# Fitting two helices to a viral HNH protein

How do you hold on to a surface where oily side chains lie among polar and acidic ones? Covering the oily parts releases water, which is favorable, but burying a polar group without a partner has a cost. That was the problem at this site, formed by strands and a helix of a viral HNH nuclease domain-containing protein.

The target sequence: MDIREYLEVSDNSPSGLIWKKAIGNKHPGDVAMGALSKNGYYHGSFNKRHYYARRVVYFLTHGVWVSEVDHKDRDRGNNKPGNLRSATRSENSRNRGGVAGVSFKANRWVARINLNGVEHYLGRFKDRADAESAYRSALAAIEQGQFGR

The starting binder, a two-helix design of 63 residues: DSEAEKEYYNKILSALFTKNARTTQRYSEARKKFSEDDPEVVFLRRSMQKLDRQIQEVVQKLQ

Every structure and binding effect I describe was computed, not measured. Each mutant was built on the best design so far and compared with it, and was dropped unless I say otherwise. Mutations are always in the binder.

## 1. Phe17 to Met

Phe17, on the first helix, lay against target Ile113, His120, Leu122, Ala138 and Ile142. The predicted verdict on Met was a badly impaired binder. No reliable pose emerged. Met is oily too, so perhaps its flexible, unbranched chain had the wrong shape.

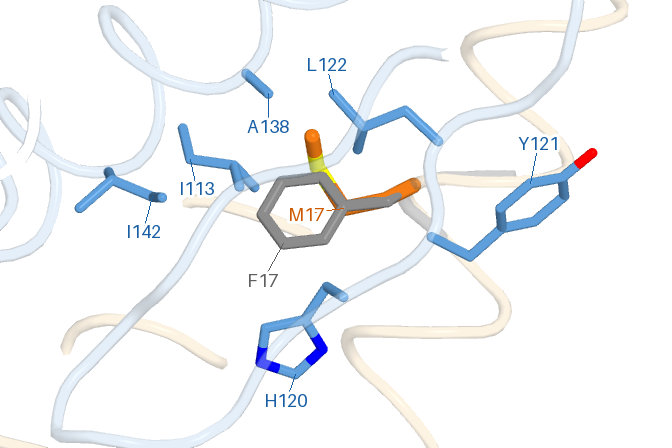
Phe17 to Met on the earlier pose, near target His120, Leu122 and Ile142, with the old side chain gray, the new one orange and target residues blue. Only one of the repeated predictions is pictured each time, with dashes for its possible hydrogen bonds; only those that persist from model to model count as bonds in the text.

## 2. Leu13 to Met, Ser28 to Leu

Leu13 rested on target His120, and Ser28 hydrogen-bonded to target Asp130. Grafting in this pair greatly loosened the predicted grip. The binder could not be placed with confidence. Leu cannot replace that hydrogen bond, though either mutation might have been responsible.

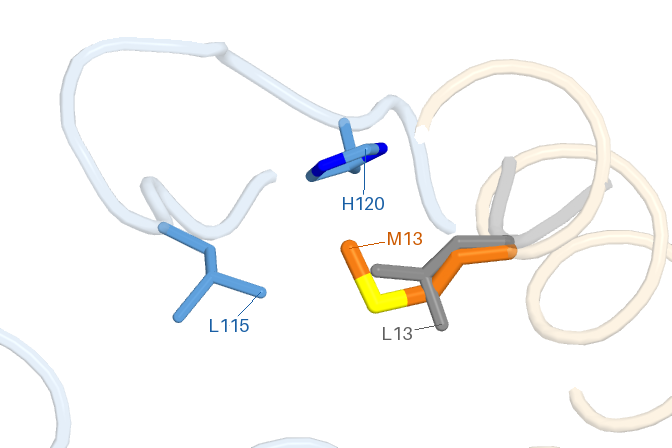
Leu13 to Met on the earlier pose, near target Leu115 and His120.

## 3. Phe17 to Tyr, Gln56 to Glu, Gln63 to Asn

Phe17 occupied the oily patch, Gln56 on the second helix met target Ala141, Gln144 and Gly145, and terminal Gln63 touched target Gln146. The computed call was worse. The pose was uncertain. Burying Tyr's hydroxyl or Glu's charge may have been costly.

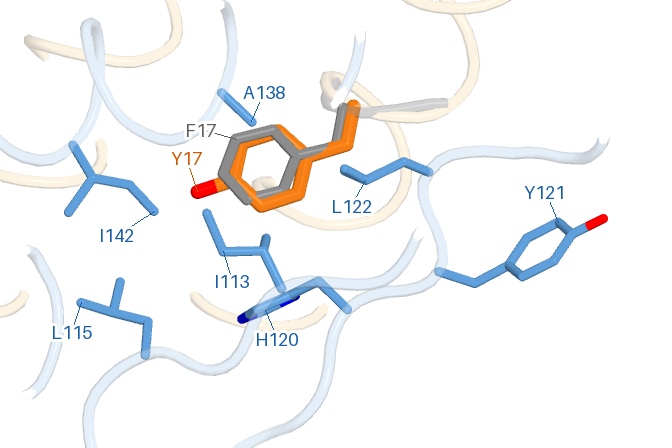
Phe17 to Tyr on the earlier pose, near target Ile113, His120, Leu122 and Ile142.

## 4. Ser14 to Val, Glu29 to Tyr

Ser14 hydrogen-bonded to target His120, while Glu29 sat near the like charges of target Asp127 and Asp130. This mutant was predicted to be severely impaired. It had no dependable pose. Any relief from repulsion was apparently outweighed, possibly by Val's missing hydroxyl or Tyr's bulk.

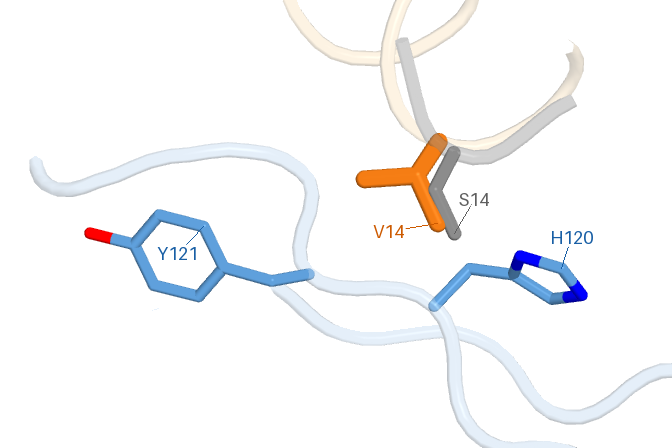
Ser14 to Val, near target His120 and Tyr121.

## 5. Asn10 to Asp, Val59 to Glu, Lys61 to Arg

Asn10 touched target Val118 and His120, Val59 lay against target Ile142, Gly145 and Gln146, and Lys61 had no lasting contact. Together the mutations sharply weakened the modelled grip. No clear pose remained. I suspect the acids, each placed beside an oily target residue.

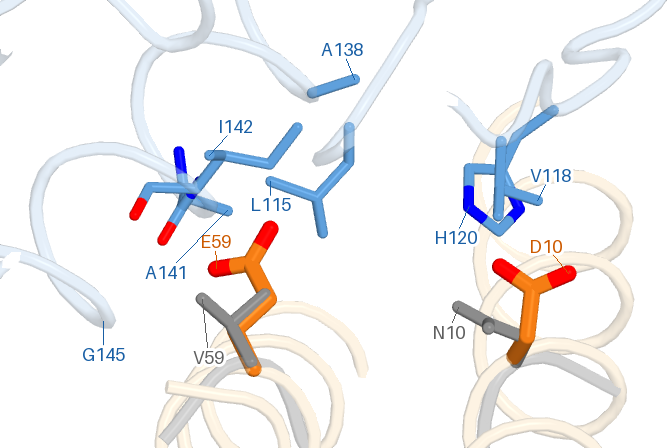
Val59 to Glu and Asn10 to Asp on the earlier pose, near target Val118, His120, Ile142 and Gly145.

## 6. Asn20 to Glu

Asn20 only grazed target Ser137. The prediction for Glu was much worse. The placement became unreliable. So faint a contact doesn't explain that, although a charge drawn into the interface may have lost its surrounding water.

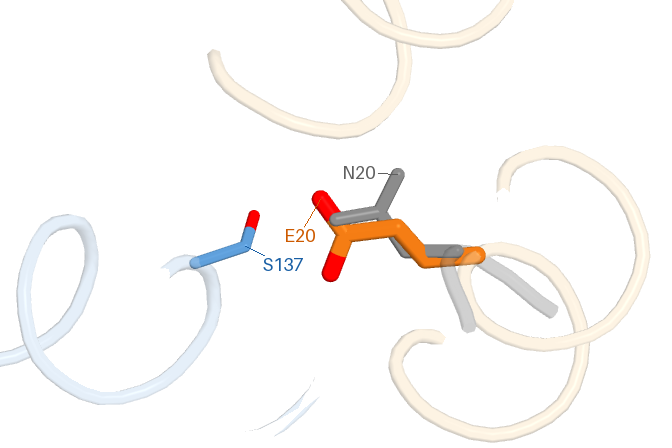
Asn20 to Glu on the earlier pose, near target Ser137.

## 7. Ser14 to Thr, Gln56 to His, Val59 to Lys

Ser14 bonded to target His120, while Gln56 and Val59 covered the target helix around Gly145. The computed verdict was a greatly impaired binder. No convincing pose appeared. Lys59, like Glu59, would put a charge beside target Ile142, but neither was tested alone.

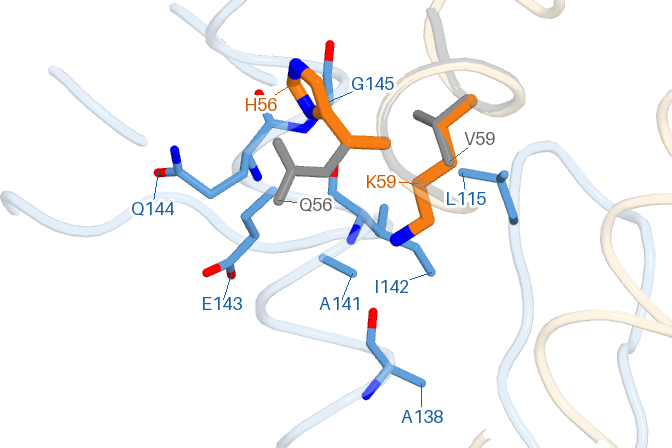
Val59 to Lys and Gln56 to His on the earlier pose, near target Ala141, Ile142, Gln144 and Gly145.

## 8. Phe17 to Arg

Phe17 bridged the target's strands and helix, from Ile113 to Ile142. Introducing Arg drastically loosened the predicted hold. The pose was unresolved. Presumably this oily patch offered nothing to compensate a buried positive charge.

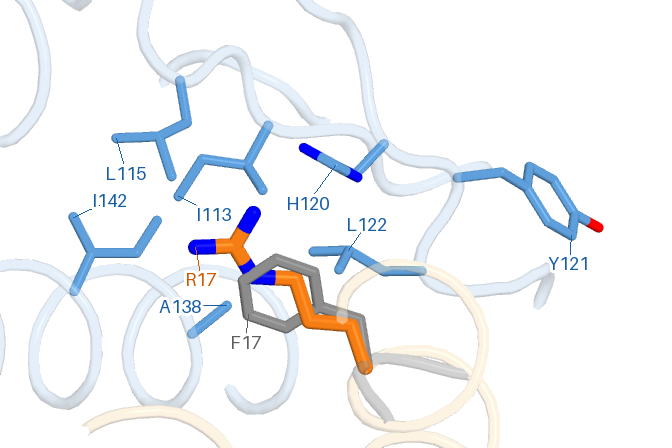
Phe17 to Arg on the earlier pose, near target Ile113, His120, Leu122 and Ile142.

## 9. Asn10 to Val

Asn10 leaned on target Val118 and His120. Val was predicted to be worse. It kept the Val118 contact but lost His120, and the binder shifted. An oilier side chain was evidently not enough, perhaps because Val lacked Asn's reach.

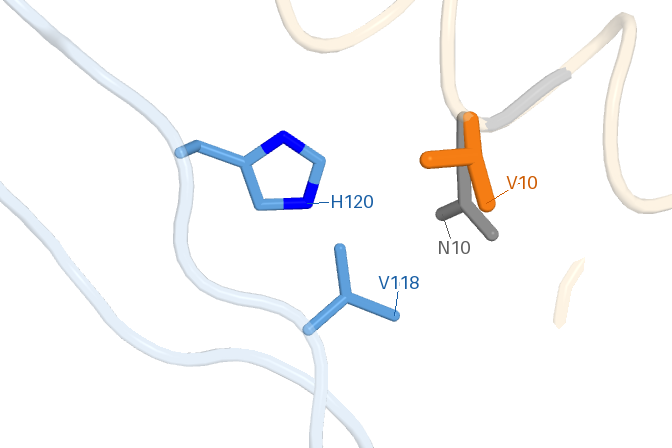
Asn10 to Val, with the old binder laid onto the new pose, near target Val118 and His120.

## 10. Ala21 to Met

Ala21 sat against target Leu122. The Met mutant was computed to be an impaired binder. Its position was poorly defined. Where a methyl group already reached the target, a longer chain probably had too little room.

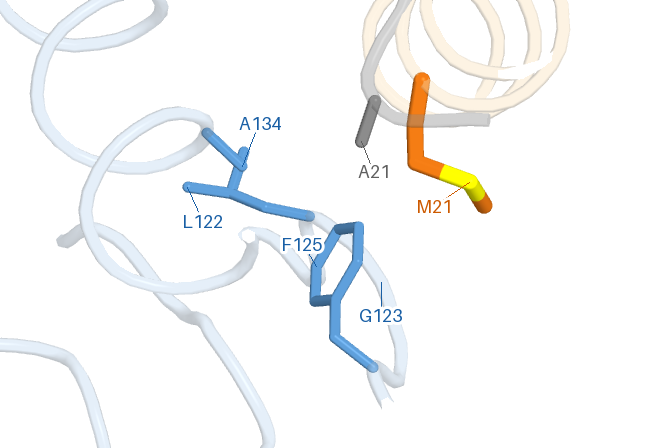
Ala21 to Met, near target Leu122, Phe125 and Ala134.

## 11. Ser28 to Asn, Ile55 to Glu, Gln63 to Ser

Ser28 bonded to target Asp130, Ile55 covered target Ala141, and Gln63 met target Gln146. With these mutations, the predicted grip fell steeply. There was no trustworthy pose. Glu against Ala141's methyl group was one plausible culprit.

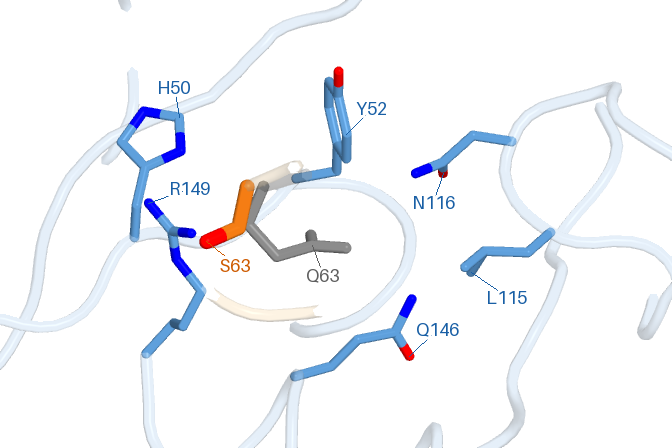
Gln63 to Ser on the earlier pose, near target Asn116, Gln146 and Arg149.

## 12. Gln25 to Tyr, Gln56 to Ala

Gln25 lay on target Phe125, and Gln56 on target Ala141, Gln144 and Gly145. The computed call was better, and this became the best design so far. Tyr25 contacted both Phe125 and Asp130, Ala56 kept only Gln144, and binder Asn20 gained a hydrogen bond to target Ser137. Aromatic packing may have helped, as may a smaller residue at 56, but I cannot divide the credit.

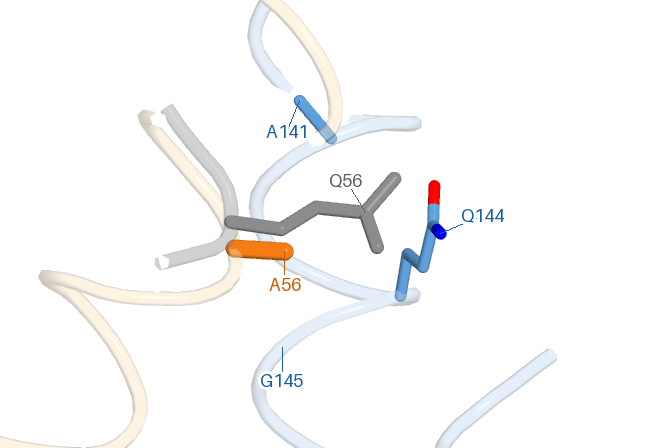
Gln56 to Ala, near target Ala141, Gln144 and Gly145.

## 13. Asn10 to Glu, Ser14 to Lys

Asn10 touched target Val118 and His120, and Ser14 now just brushed His120. The predicted verdict was a heavily impaired binder. No pose could be trusted. Long, charged side chains may have crowded this part of the strands.

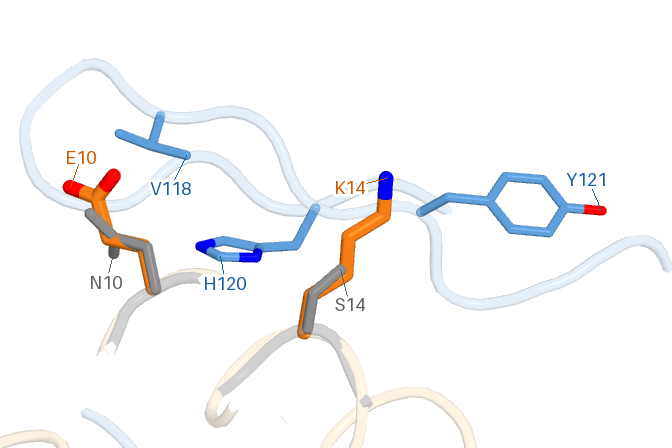
Asn10 to Glu and Ser14 to Lys on the earlier pose, near target Val118, His120 and Tyr121.

## 14. Phe17 to Ile, Ala56 to Asp, Gln60 to Leu

Phe17 filled the oily patch, Ala56 touched target Gln144, and Gln60 touched target Gly145. Grafting in all three loosened the modelled grip. The binder sat differently: Ile17 skimmed target Leu122 and Phe147, and Leu60 had no stable partner. Asp56 hydrogen-bonded to target Tyr121 and formed a salt bridge with target Arg124. Those polar contacts apparently could not repay the lost packing.

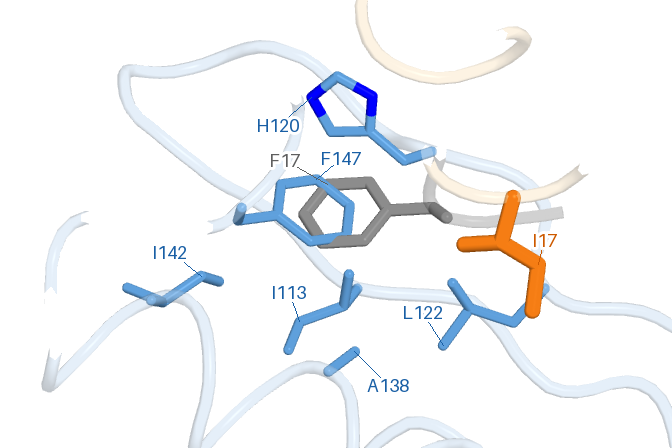
Phe17 to Ile, with target Ile113, His120, Leu122, Ile142 and Phe147.

## 15. Ile55 to Ala, Gln60 to Tyr, Gln63 to Glu

Ile55 rested on target Ala141 and Gln60 on target Gly145. Gln63 hydrogen-bonded to Gly145's backbone and touched target Gln146. The prediction was far worse. No firm pose was found. Ala would cover less surface, and Glu's carboxylate cannot donate a hydrogen bond, so several explanations fit.

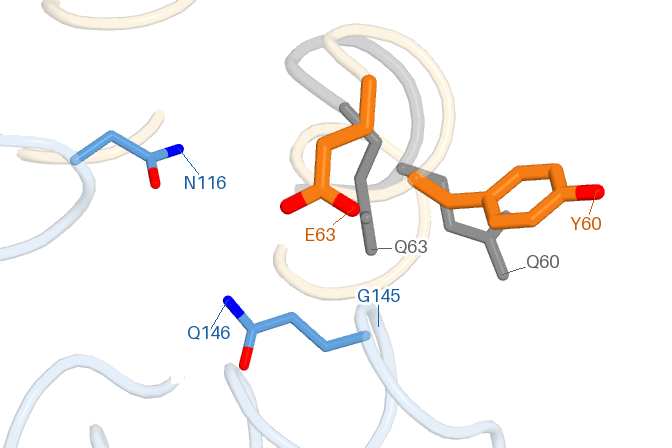
Gln60 to Tyr and Gln63 to Glu on the earlier pose, near target Asn116, Gly145 and Gln146.

## 16. Phe17 to Leu

Phe17 still contacted target Ile113, His120, Leu122, Ala138 and Ile142. The computed verdict on Leu was an improved binder, and it was carried forward. Leu17 retained His120, Ala138 and Ile142. Binder Thr24, Ile55 and Val59 picked up target Ser137, Ile142 and Gln146, respectively, while Gln60 left target Gly145.

The smaller side chain may have let the helices settle. Shape probably mattered too, since Leu is more compact than Met and branches farther from the backbone than Ile.

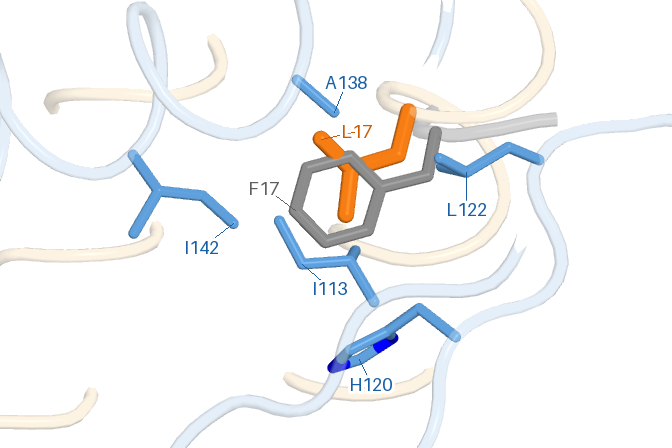
Phe17 to Leu, near target His120, Leu122, Ala138 and Ile142.

## 17. Asp52 to Thr

Asp52, on the second helix, hardly reached target Ala141. Introducing Thr tightened the predicted grip, and it was kept. Thr52 nestled against Ala141 and binder Gln60 regained target Gly145, although a hydrogen bond from binder Ser14 to target His120 was lost. A neutral, methyl-bearing side chain likely suited Ala141 better than a carboxylate did.

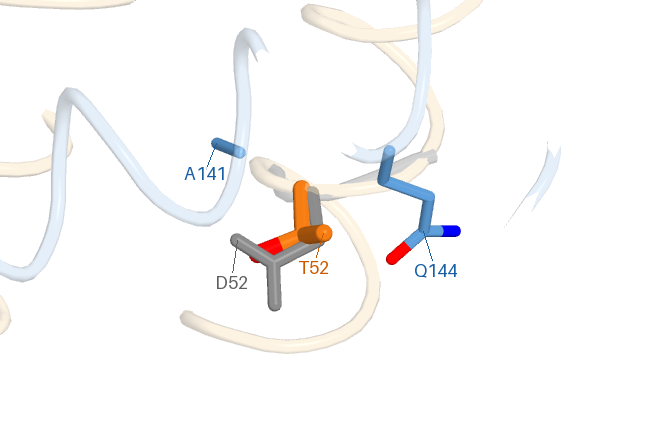
Asp52 to Thr, with the old binder laid onto the new pose, near target Ala141 and Gln144.

## 18. Thr18 to Arg, Asn20 to Leu, Glu40 to Leu

Thr18 hydrogen-bonded to the backbone of target Tyr121, Asn20 bonded to target Ser137, and Glu40 had no regular partner. The computed call was better, and all three were retained. Arg18 lay against Tyr121 and Leu20 against Ser137, while Leu40 stayed clear of the target. Binder Leu17 gained target Leu122 and Thr24 gained target Ser133, though Ile55 lost target Ile142. Broader packing seemingly outweighed the lost hydrogen bonds, but no mutation was isolated.

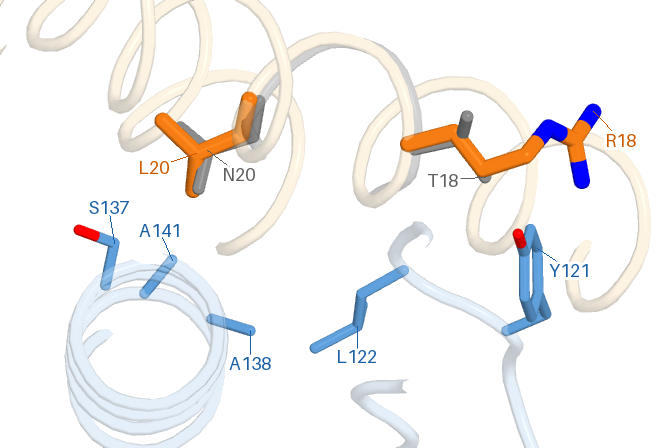
Asn20 to Leu and Thr18 to Arg, near target Tyr121, Leu122 and Ser137.

## 19. Arg18 to Met

Arg18 lay along target Tyr121. The predicted verdict on Met was a roughly equivalent binder, so Arg stayed. Met18 touched both Tyr121 and target Leu122. That suggested a long side chain could serve here with or without a charge.

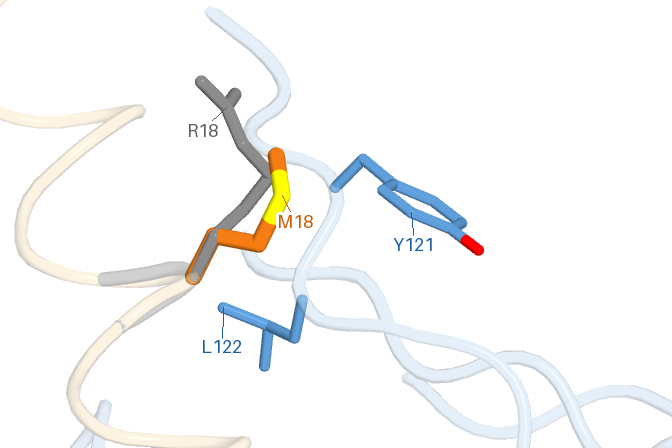
Arg18 to Met, with the old binder laid onto the new pose, near target Tyr121 and Leu122.

## What this target wants

The best design overall was mutant 18, with a confidently modelled interface and far better predicted binding than the start. It carried Leu17, Arg18, Leu20, Tyr25, Leu40, Thr52 and Ala56.

Its sequence: DSEAEKEYYNKILSALLRKLARTTYRYSEARKKFSEDDPLVVFLRRSMQKLTRQIAEVVQKLQ

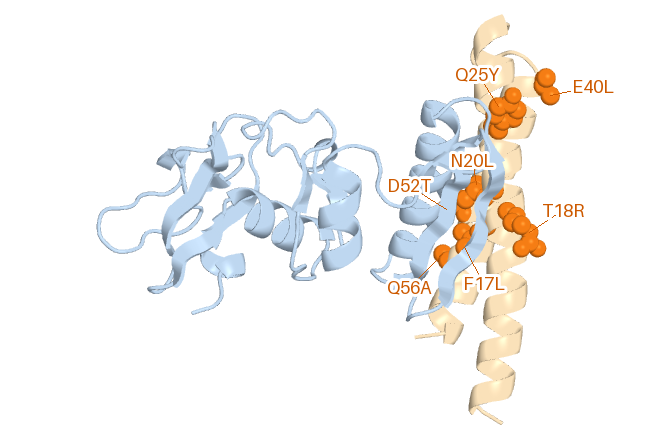
The final complex, with the target pale blue, the binder pale orange and side chains that differ from the start as orange spheres.

On the binder's first helix, the predictions favored a compact, oily Leu17 against target His120, Leu122, Ala138 and Ile142. Around it they favored a small Ala21 on target Leu122, Asn10 reaching target Val118 and His120, and Arg or Met at 18 along target Tyr121. Leu13 remained on target His120, and Thr24 hydrogen-bonded to target Ser137.

On the second helix, they favored neutral Thr52 at target Ala141. Ile55 and Val59 supplied oily cover for the target helix, and Gln63 bonded to the backbone of target Gln146. Leu20 on target Ser137, Tyr25 on target Phe125 and Ala56 on target Gln144 were favored only in combinations.

The predictions argued against Met or Arg at 17, bulk at 21, and an acid at 20 or 52. Charges at 10, 14, 55 and 59 also looked unwelcome, though they always came with other mutations. Overall, the predictions favored well-fitted, mostly uncharged packing across the target's strands and helix, even at the price of some hydrogen bonds.